Mutations in a minibinder against a Spizellomyces peroxiredoxin

The target was a thioredoxin-dependent peroxiredoxin from Spizellomyces, a member of an enzyme family that reduces peroxides. The site spanned two helical stretches and nearby loops, and the binder was a three-helix protein of 64 residues. All structures and outcomes here were predicted by computation, and none was measured in an assay.

Target sequence, possibly one domain of the protein: MPAPIQPAAATRTETTSQQSTSQSLYEGGTIPDLVLKDERDENVALRQVVEKRGAVFFFFSKADTPGCLKQATVFQETWKTFNSADYQVFGVSGDTPTVHSRWKHQQGFIFNLLTDAGFRFAGALGLATTDEKGNKIGIKRSHVVVEPGGKIKDLKMDVKPEESAQLALGVVIKKIERVI

Starting binder: MLSPRMVRVFKELTRSEKKAQIRDHIDFIKSEEKTLKEDPEDSETARIVQKNIQMVEEQLELLQ

Co-folded model of the target and the binder:
Amino acid sequence: MPAPIQPAAATRTETTSQQSTSQSLYEGGTIPDLVLKDERDENVALRQVVEKRGAVFFFFSKADTPGCLKQATVFQETWKTFNSADYQVFGVSGDTPTVHSRWKHQQGFIFNLLTDAGFRFAGALGLATTDEKGNKIGIKRSHVVVEPGGKIKDLKMDVKPEESAQLALGVVIKKIERVI
Amino acid sequence: MLSPRMVRVFKELTRSEKKAQIRDHIDFIKSEEKTLKEDPEDSETARIVQKNIQMVEEQLELLQ
């Protein structure tokens, strides 16, 4: 396993067997102390951006695929509501800043997209997918809601693309709607 | 062509949000134009980049 020291992401059994999708695996933890590049190739320090404002990070495997487009589109449609609650929206995938930038502008997304190089962010949250040799090869469709100050309020793994944003919004406004 | 969804979102932006998008869109066009100048041999890349520029110029008209 080439991943850095991350005990919770060492094996699939440590991620807690995925019960029903959309249930939180991570409550009360803190967003990892990582710096990622956004689509402008600028550094985004995860803890710094959530110091005073909350954020929803939605995770997807690859830009410009139908499921990822659907998930991002609903986050775009609800972006104003998140922003009114003083919550930022970020998309996260392993794609390069150039791929993110082109996808953002082709689709007209107004939120930033973060490159999870080496799947460090997804891996720290148990969201990385692995091949049979344990190499990280992708990211599970998910989202995480982070409060101002960096506390993880909710993390949902294996979400349906059309439901991700509404589930996250329910957590942000303390109204939880589950679509199972 | 701009989707109806994109048009709705852009029209709902505040003045400050529009200014940020305009700057980002201008920088994107500059980056795409640099790609065309530096890599003229790939006609498929050139086609995609020119289409991206045209689409973003349409978005700028909506933002302004």

In the starting model, binder helix 1 laid R5 against target T73 and E77, M6 against Q107 and G108, and V9 against Q76. In the following loop, binder L13 covered the target's hydrophobic W79 and I110. Helix 2 presented D24, H25, F28 and E32 to a basic patch formed by target R102, K104 and H105, while helix 3 reached target H105 and Q106.

Each candidate carried one mutation and was compared with the reference, meaning the best design up to that point. The starting binder was the first reference.

D24N, in helix 2, was predicted to bind worse. The aspartate had formed a salt bridge with target K104 and a hydrogen bond to H105, despite lying near the like-charged E39. The asparagine only grazed target R40, K104 and H105. Since the two side chains are similar in size, the result suggested that the negative charge gained more from K104 than it lost to E39.

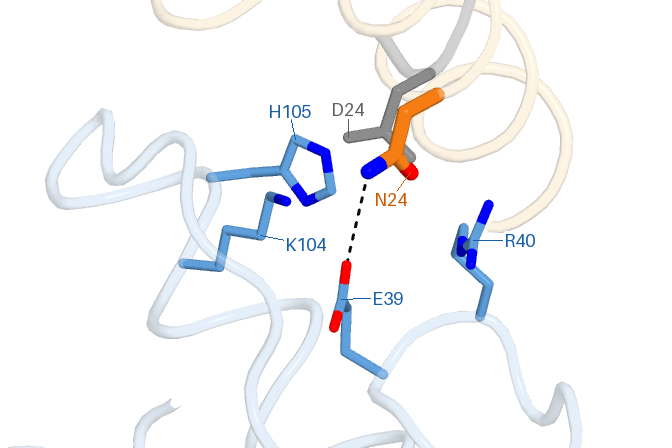
D24N with target E39, R40, K104 and H105, showing the old side chain in gray, the new one in orange and the target residues in blue. Dashes in these pictures mark polar contacts in a single prediction; a bond that most other predictions lack is treated as absent in the text.

E32A, further along helix 2, had a large negative predicted effect. The glutamate had made a salt bridge with target R102, and with alanine the binder could not be placed reliably on the target. A methyl group has neither the reach nor the charge to pair with arginine, so this bridge probably helped anchor the helix.

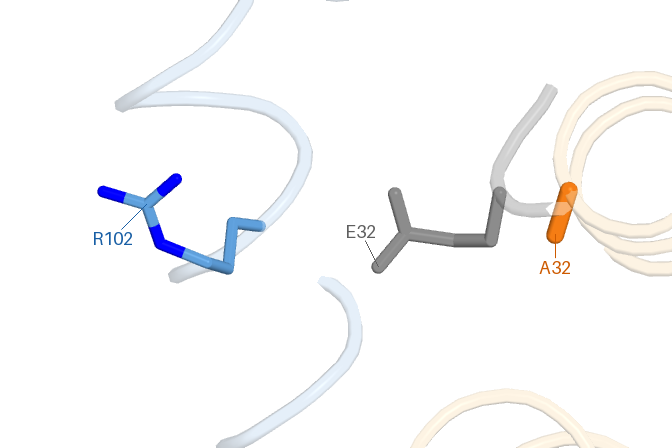
E32A beside target R102.

F10S, in helix 1, was predicted to be harmless but no improvement, and was not kept. The phenylalanine had rested on target G108 and I110, whereas the serine made no consistent contact. Elsewhere, binder R5 gained a hydrogen bond to the backbone of target Q107, and binder H25 gained one to target H105. Either the ring contributed little or these bonds made up for its loss.

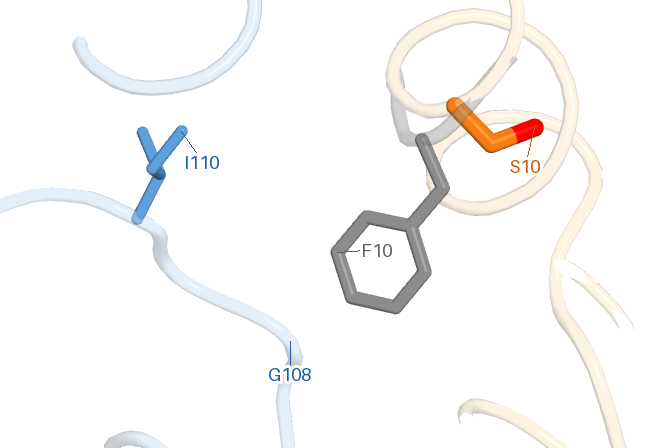
F10S with target G108 and I110.

L13D, in the loop after helix 1, was predicted to bind far worse. The leucine had lain against target W79 and I110, and the mutant gave no dependable model of the complex. The likely cause was the cost of putting a carboxylate, which prefers water, against a nonpolar surface.

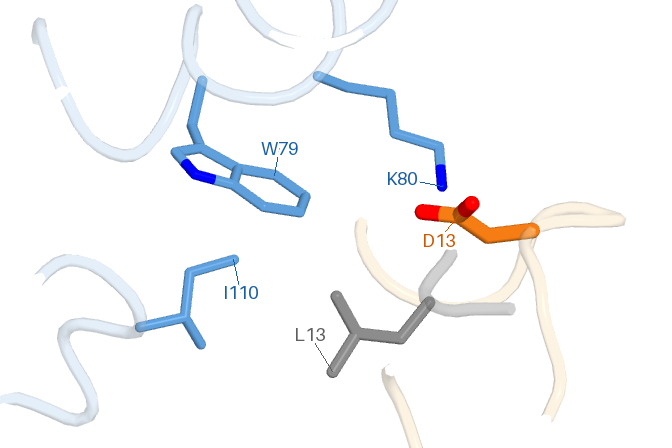
L13D laid onto the earlier design's pose, with target W79, K80 and I110.

N52Q, in helix 3, was predicted to bind better. The asparagine had touched and hydrogen-bonded to target Q106. Glutamine, one methylene longer, instead lay against target H105 and bonded to its backbone. Binder T45 gained a hydrogen bond to target R102, binder I48 settled against the same arginine, and binder R5 bonded to the backbone of target Q107. Packing was lost between binder F10, M55 and V56 and target I110, Q106 and H105, respectively. The extra reach seemed to allow a more favorable seating of the whole binder. This candidate became the reference, and N52Q was carried forward.

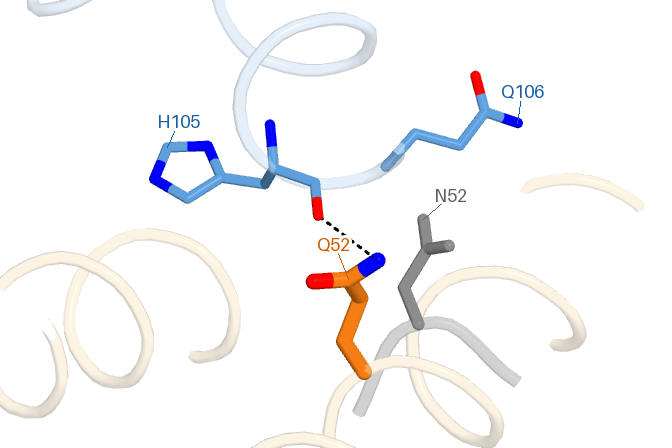
N52Q with target H105 and Q106, the old binder laid onto the new pose.

F28V, in helix 2, was predicted to be very harmful. In the reference the ring spread across target S101, R102 and H105, but with valine the binding position became uncertain. A short, branched side chain probably could not span that surface, and valine is also less suited to a helix.

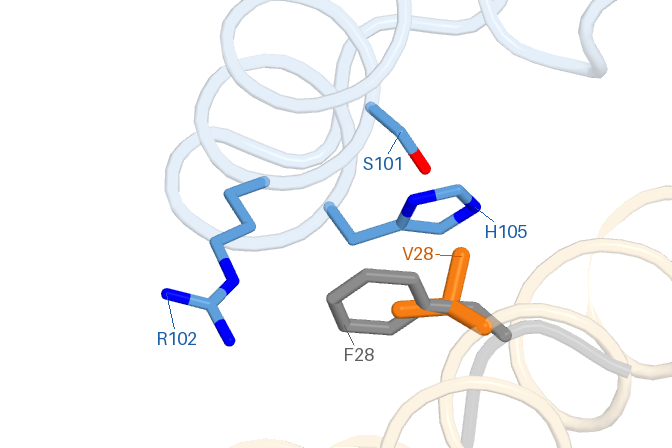
F28V laid onto the earlier design's pose, with target S101, R102 and H105.

E12D, at the end of helix 1, was predicted to bind far worse. The glutamate had only brushed target K80, while the aspartate residue made a backbone hydrogen bond to it. Binder S3 gained hydrogen bonds to the backbone of target Q107 and G108, and binder R5 gained one to target T73. However, binder M6 left target Q107, binder I48 left target R102, and binder Q52 lost its bond to the target H105 backbone. The local contact did not explain the result, though the distant losses may have contributed.

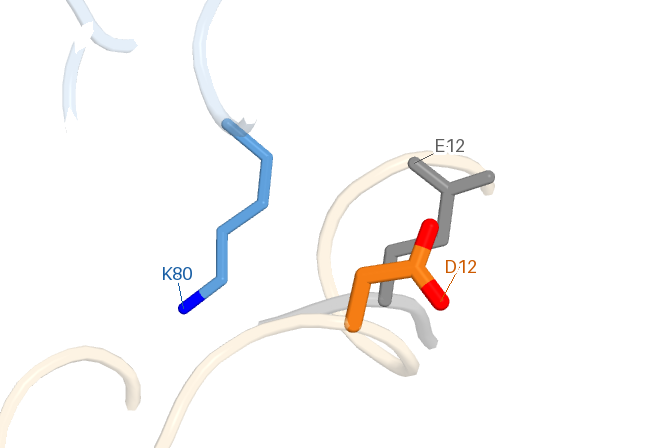
E12D beside target K80.

F28L had a strongly negative predicted effect. Leucine still contacted target S101, R102 and H105, as phenylalanine had. Further away, binder E17 lost its packing on target W79 and its salt bridge with K80. Binder Q21 traded contact with target I110 for a hydrogen bond to the F109 backbone, and binder D24 came against target R40. Together with F28V, this suggested that seating helix 2 took a broad, flat ring and that hydrophobicity alone was not enough.

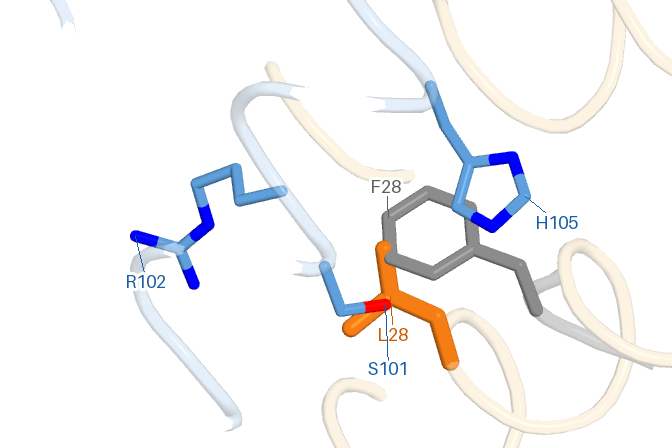
F28L with target S101, R102 and H105.

R5N, in helix 1, was predicted to be harmful. The arginine had stretched along target T73 and E77 and hydrogen-bonded to both the backbone and side chain of Q107. Asparagine kept only a faint contact with E77, and was presumably too short to bridge these two parts of the site.

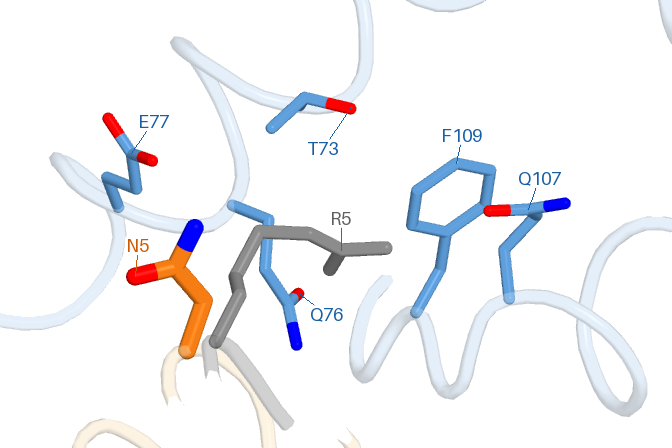
R5N with target T73, Q76, E77, Q107 and F109.

D24A was predicted to bind far worse. Alanine could supply neither the salt bridge with target K104 nor the hydrogen bond to H105, and no reliable placement emerged. The milder penalty for D24N, although on the earlier reference, hinted that a neutral polar group retained some value here.

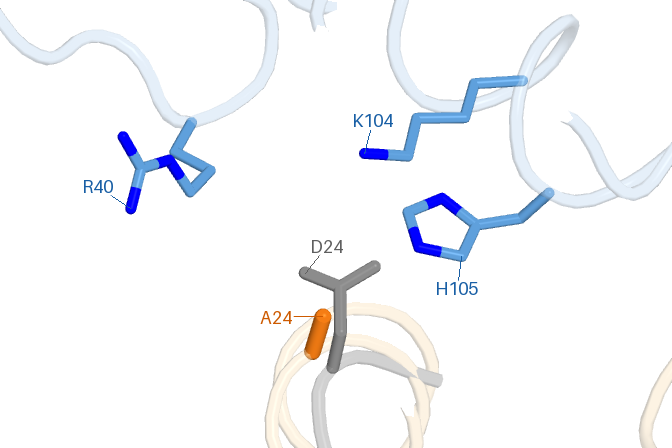
D24A with target R40, K104 and H105.

For D24E, the predicted effect was negative. Glutamate kept the salt bridge with target K104 but not the hydrogen bond to H105. In helix 1, binder R5 swapped its bond to the target Q107 backbone for a salt bridge with E77, binder M6 moved from target Q107 to Q76, and binder V9 picked up target E77. Binder Q21 also lost target I110. Charge alone thus seemed insufficient, and the longer side chain may have pushed the binder out of register.

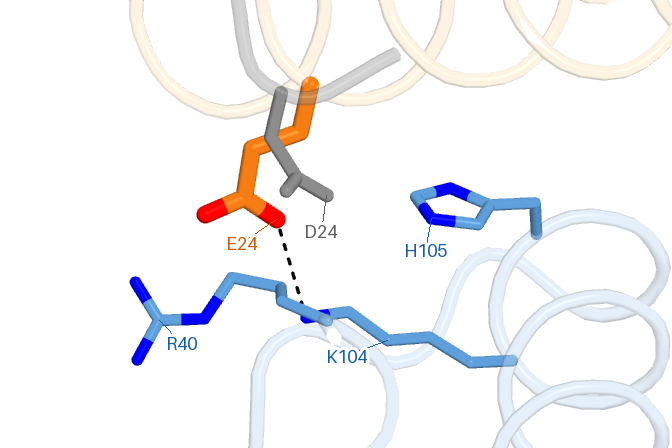
D24E with target R40, K104 and H105.

The R5K candidate was predicted to bind worse. Lysine formed a salt bridge with target E77 in place of the arginine's packing and its hydrogen bonds to target Q107, and binder E17 lost its bridge with target K80. With R5N, this pointed to a need for both length and a guanidinium group, which can donate hydrogen bonds in several directions within a plane.

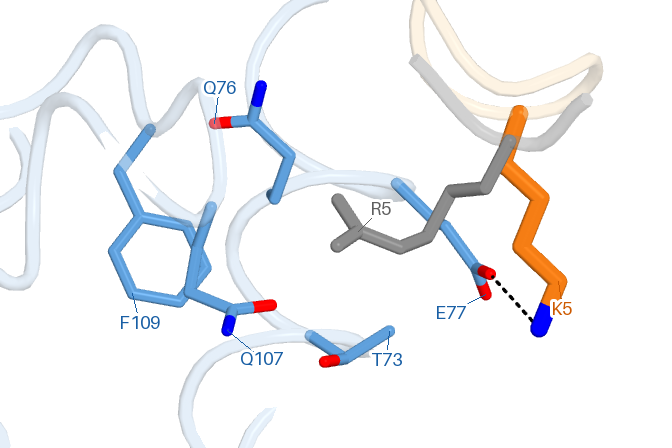
R5K with target T73, Q76, E77, Q107 and F109.

T14F, in the loop between helices 1 and 2, was predicted to be very harmful. The threonine had made only glancing contact with target K80, yet the mutant could not be positioned with any certainty. So slight a contact did not explain the loss. The bulky ring may have crowded the interface or altered the loop.

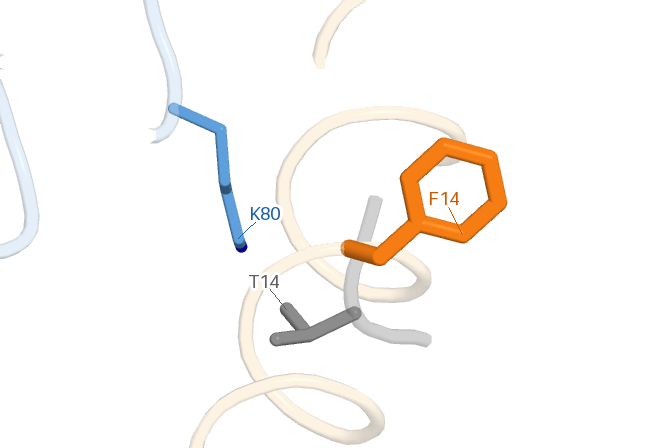
T14F laid onto the earlier design's pose, with target K80.

D24Y had a large negative predicted effect. It removed the carboxylate that engaged target K104 and H105, and the modelled complex was unreliable. A large neutral ring was probably a poor match for this charged spot. Every replacement tried at position 24 was consistent with a preference for a short acidic side chain.

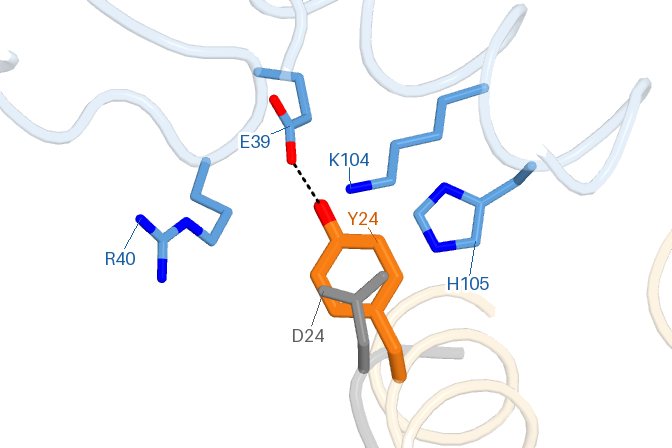
D24Y with target E39, R40, K104 and H105.

L13D was tried again, now on the reference carrying N52Q, and was predicted to bind far worse. Without the leucine over target W79 and I110, the binder once more had no well-defined position. The contacts gained with N52Q apparently could not offset a charge at this hydrophobic patch.

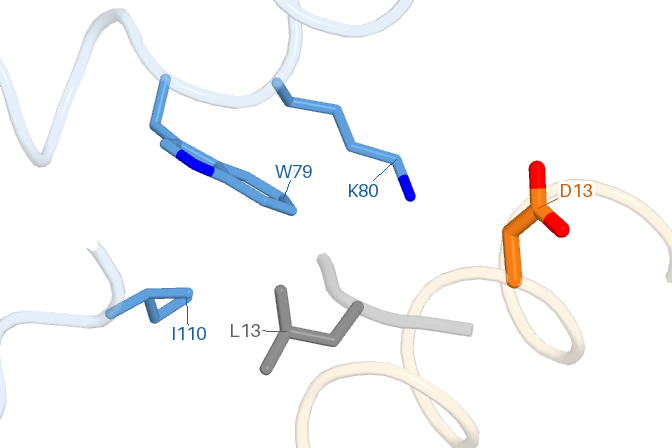
L13D in the N52Q background, laid onto the earlier design's pose, with target W79, K80 and I110.

M6F, in helix 1, was predicted to be strongly harmful. Methionine had rested on target Q107, whereas phenylalanine sat on G108, and the neighboring binder R5 lost its hydrogen bond to the Q107 backbone. The rigid ring perhaps could not adapt to this surface as the flexible methionine did.

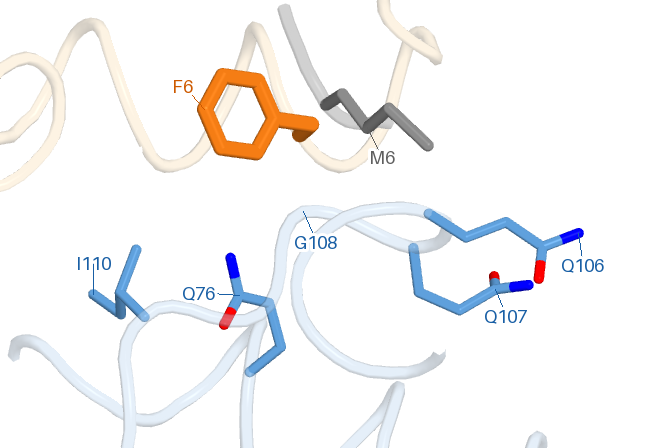
M6F with target Q76, Q106, Q107, G108 and I110.

H25K, in helix 2, was predicted to be helpful. The histidine had simply leaned on target H105, while the lysine hydrogen-bonded to both its backbone and its side chain. Binder D24 gave up its own bond to H105 but kept the salt bridge with target K104, and binder L13 lost contact with target I110. The long, flexible lysine probably reached acceptors that histidine engaged less readily, outweighing those losses. This candidate became the reference.

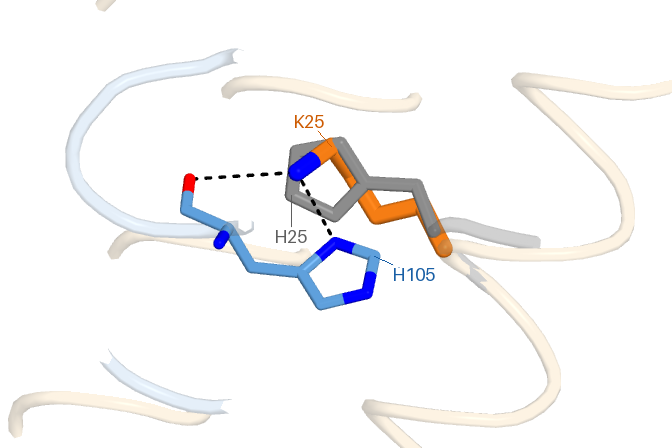
H25K beside target H105.

The best design overall was N52Q+H25K. It was predicted to bind far better than the starting binder, and its interface was modelled with confidence.

Final binder: MLSPRMVRVFKELTRSEKKAQIRDKIDFIKSEEKTLKEDPEDSETARIVQKQIQMVEEQLELLQ

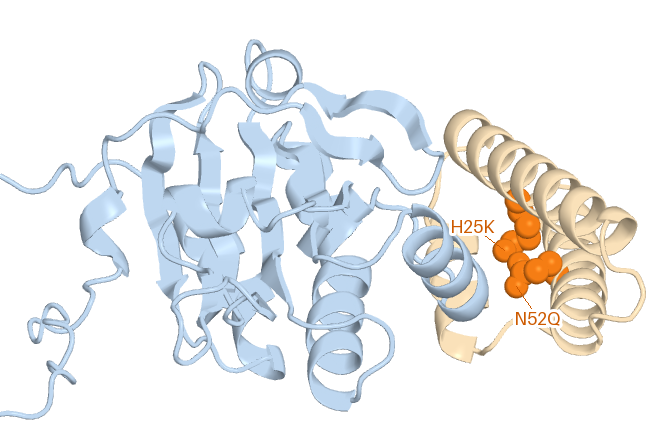
The final complex, with the target in pale blue, the binder in pale orange and the mutated side chains K25 and Q52 as orange spheres.

The predictions favored a binder centered on the target's R102 to H105 stretch. On the binder this meant an aromatic ring at position 28, flanked by a short acid at 24 for target K104 and glutamate at 32 for target R102. Long hydrogen-bond donors, lysine at 25 and glutamine at 52, were favored for reaching the backbone of target H105. Across the rest of the site, the models preferred arginine at 5 and flexible methionine at 6 against target Q107, and hydrophobic leucine at 13 on target W79. Binder position 10 tolerated serine in the starting design.

The predictions argued against removing either acid, changing the size of D24, replacing the F28 ring with an aliphatic group, placing an acid at 13, or adding a bulky ring at 6 or 14. Conservative mutations were not a safe default either, since R5K, E12D and D24E all preserved charge and were all predicted to weaken binding.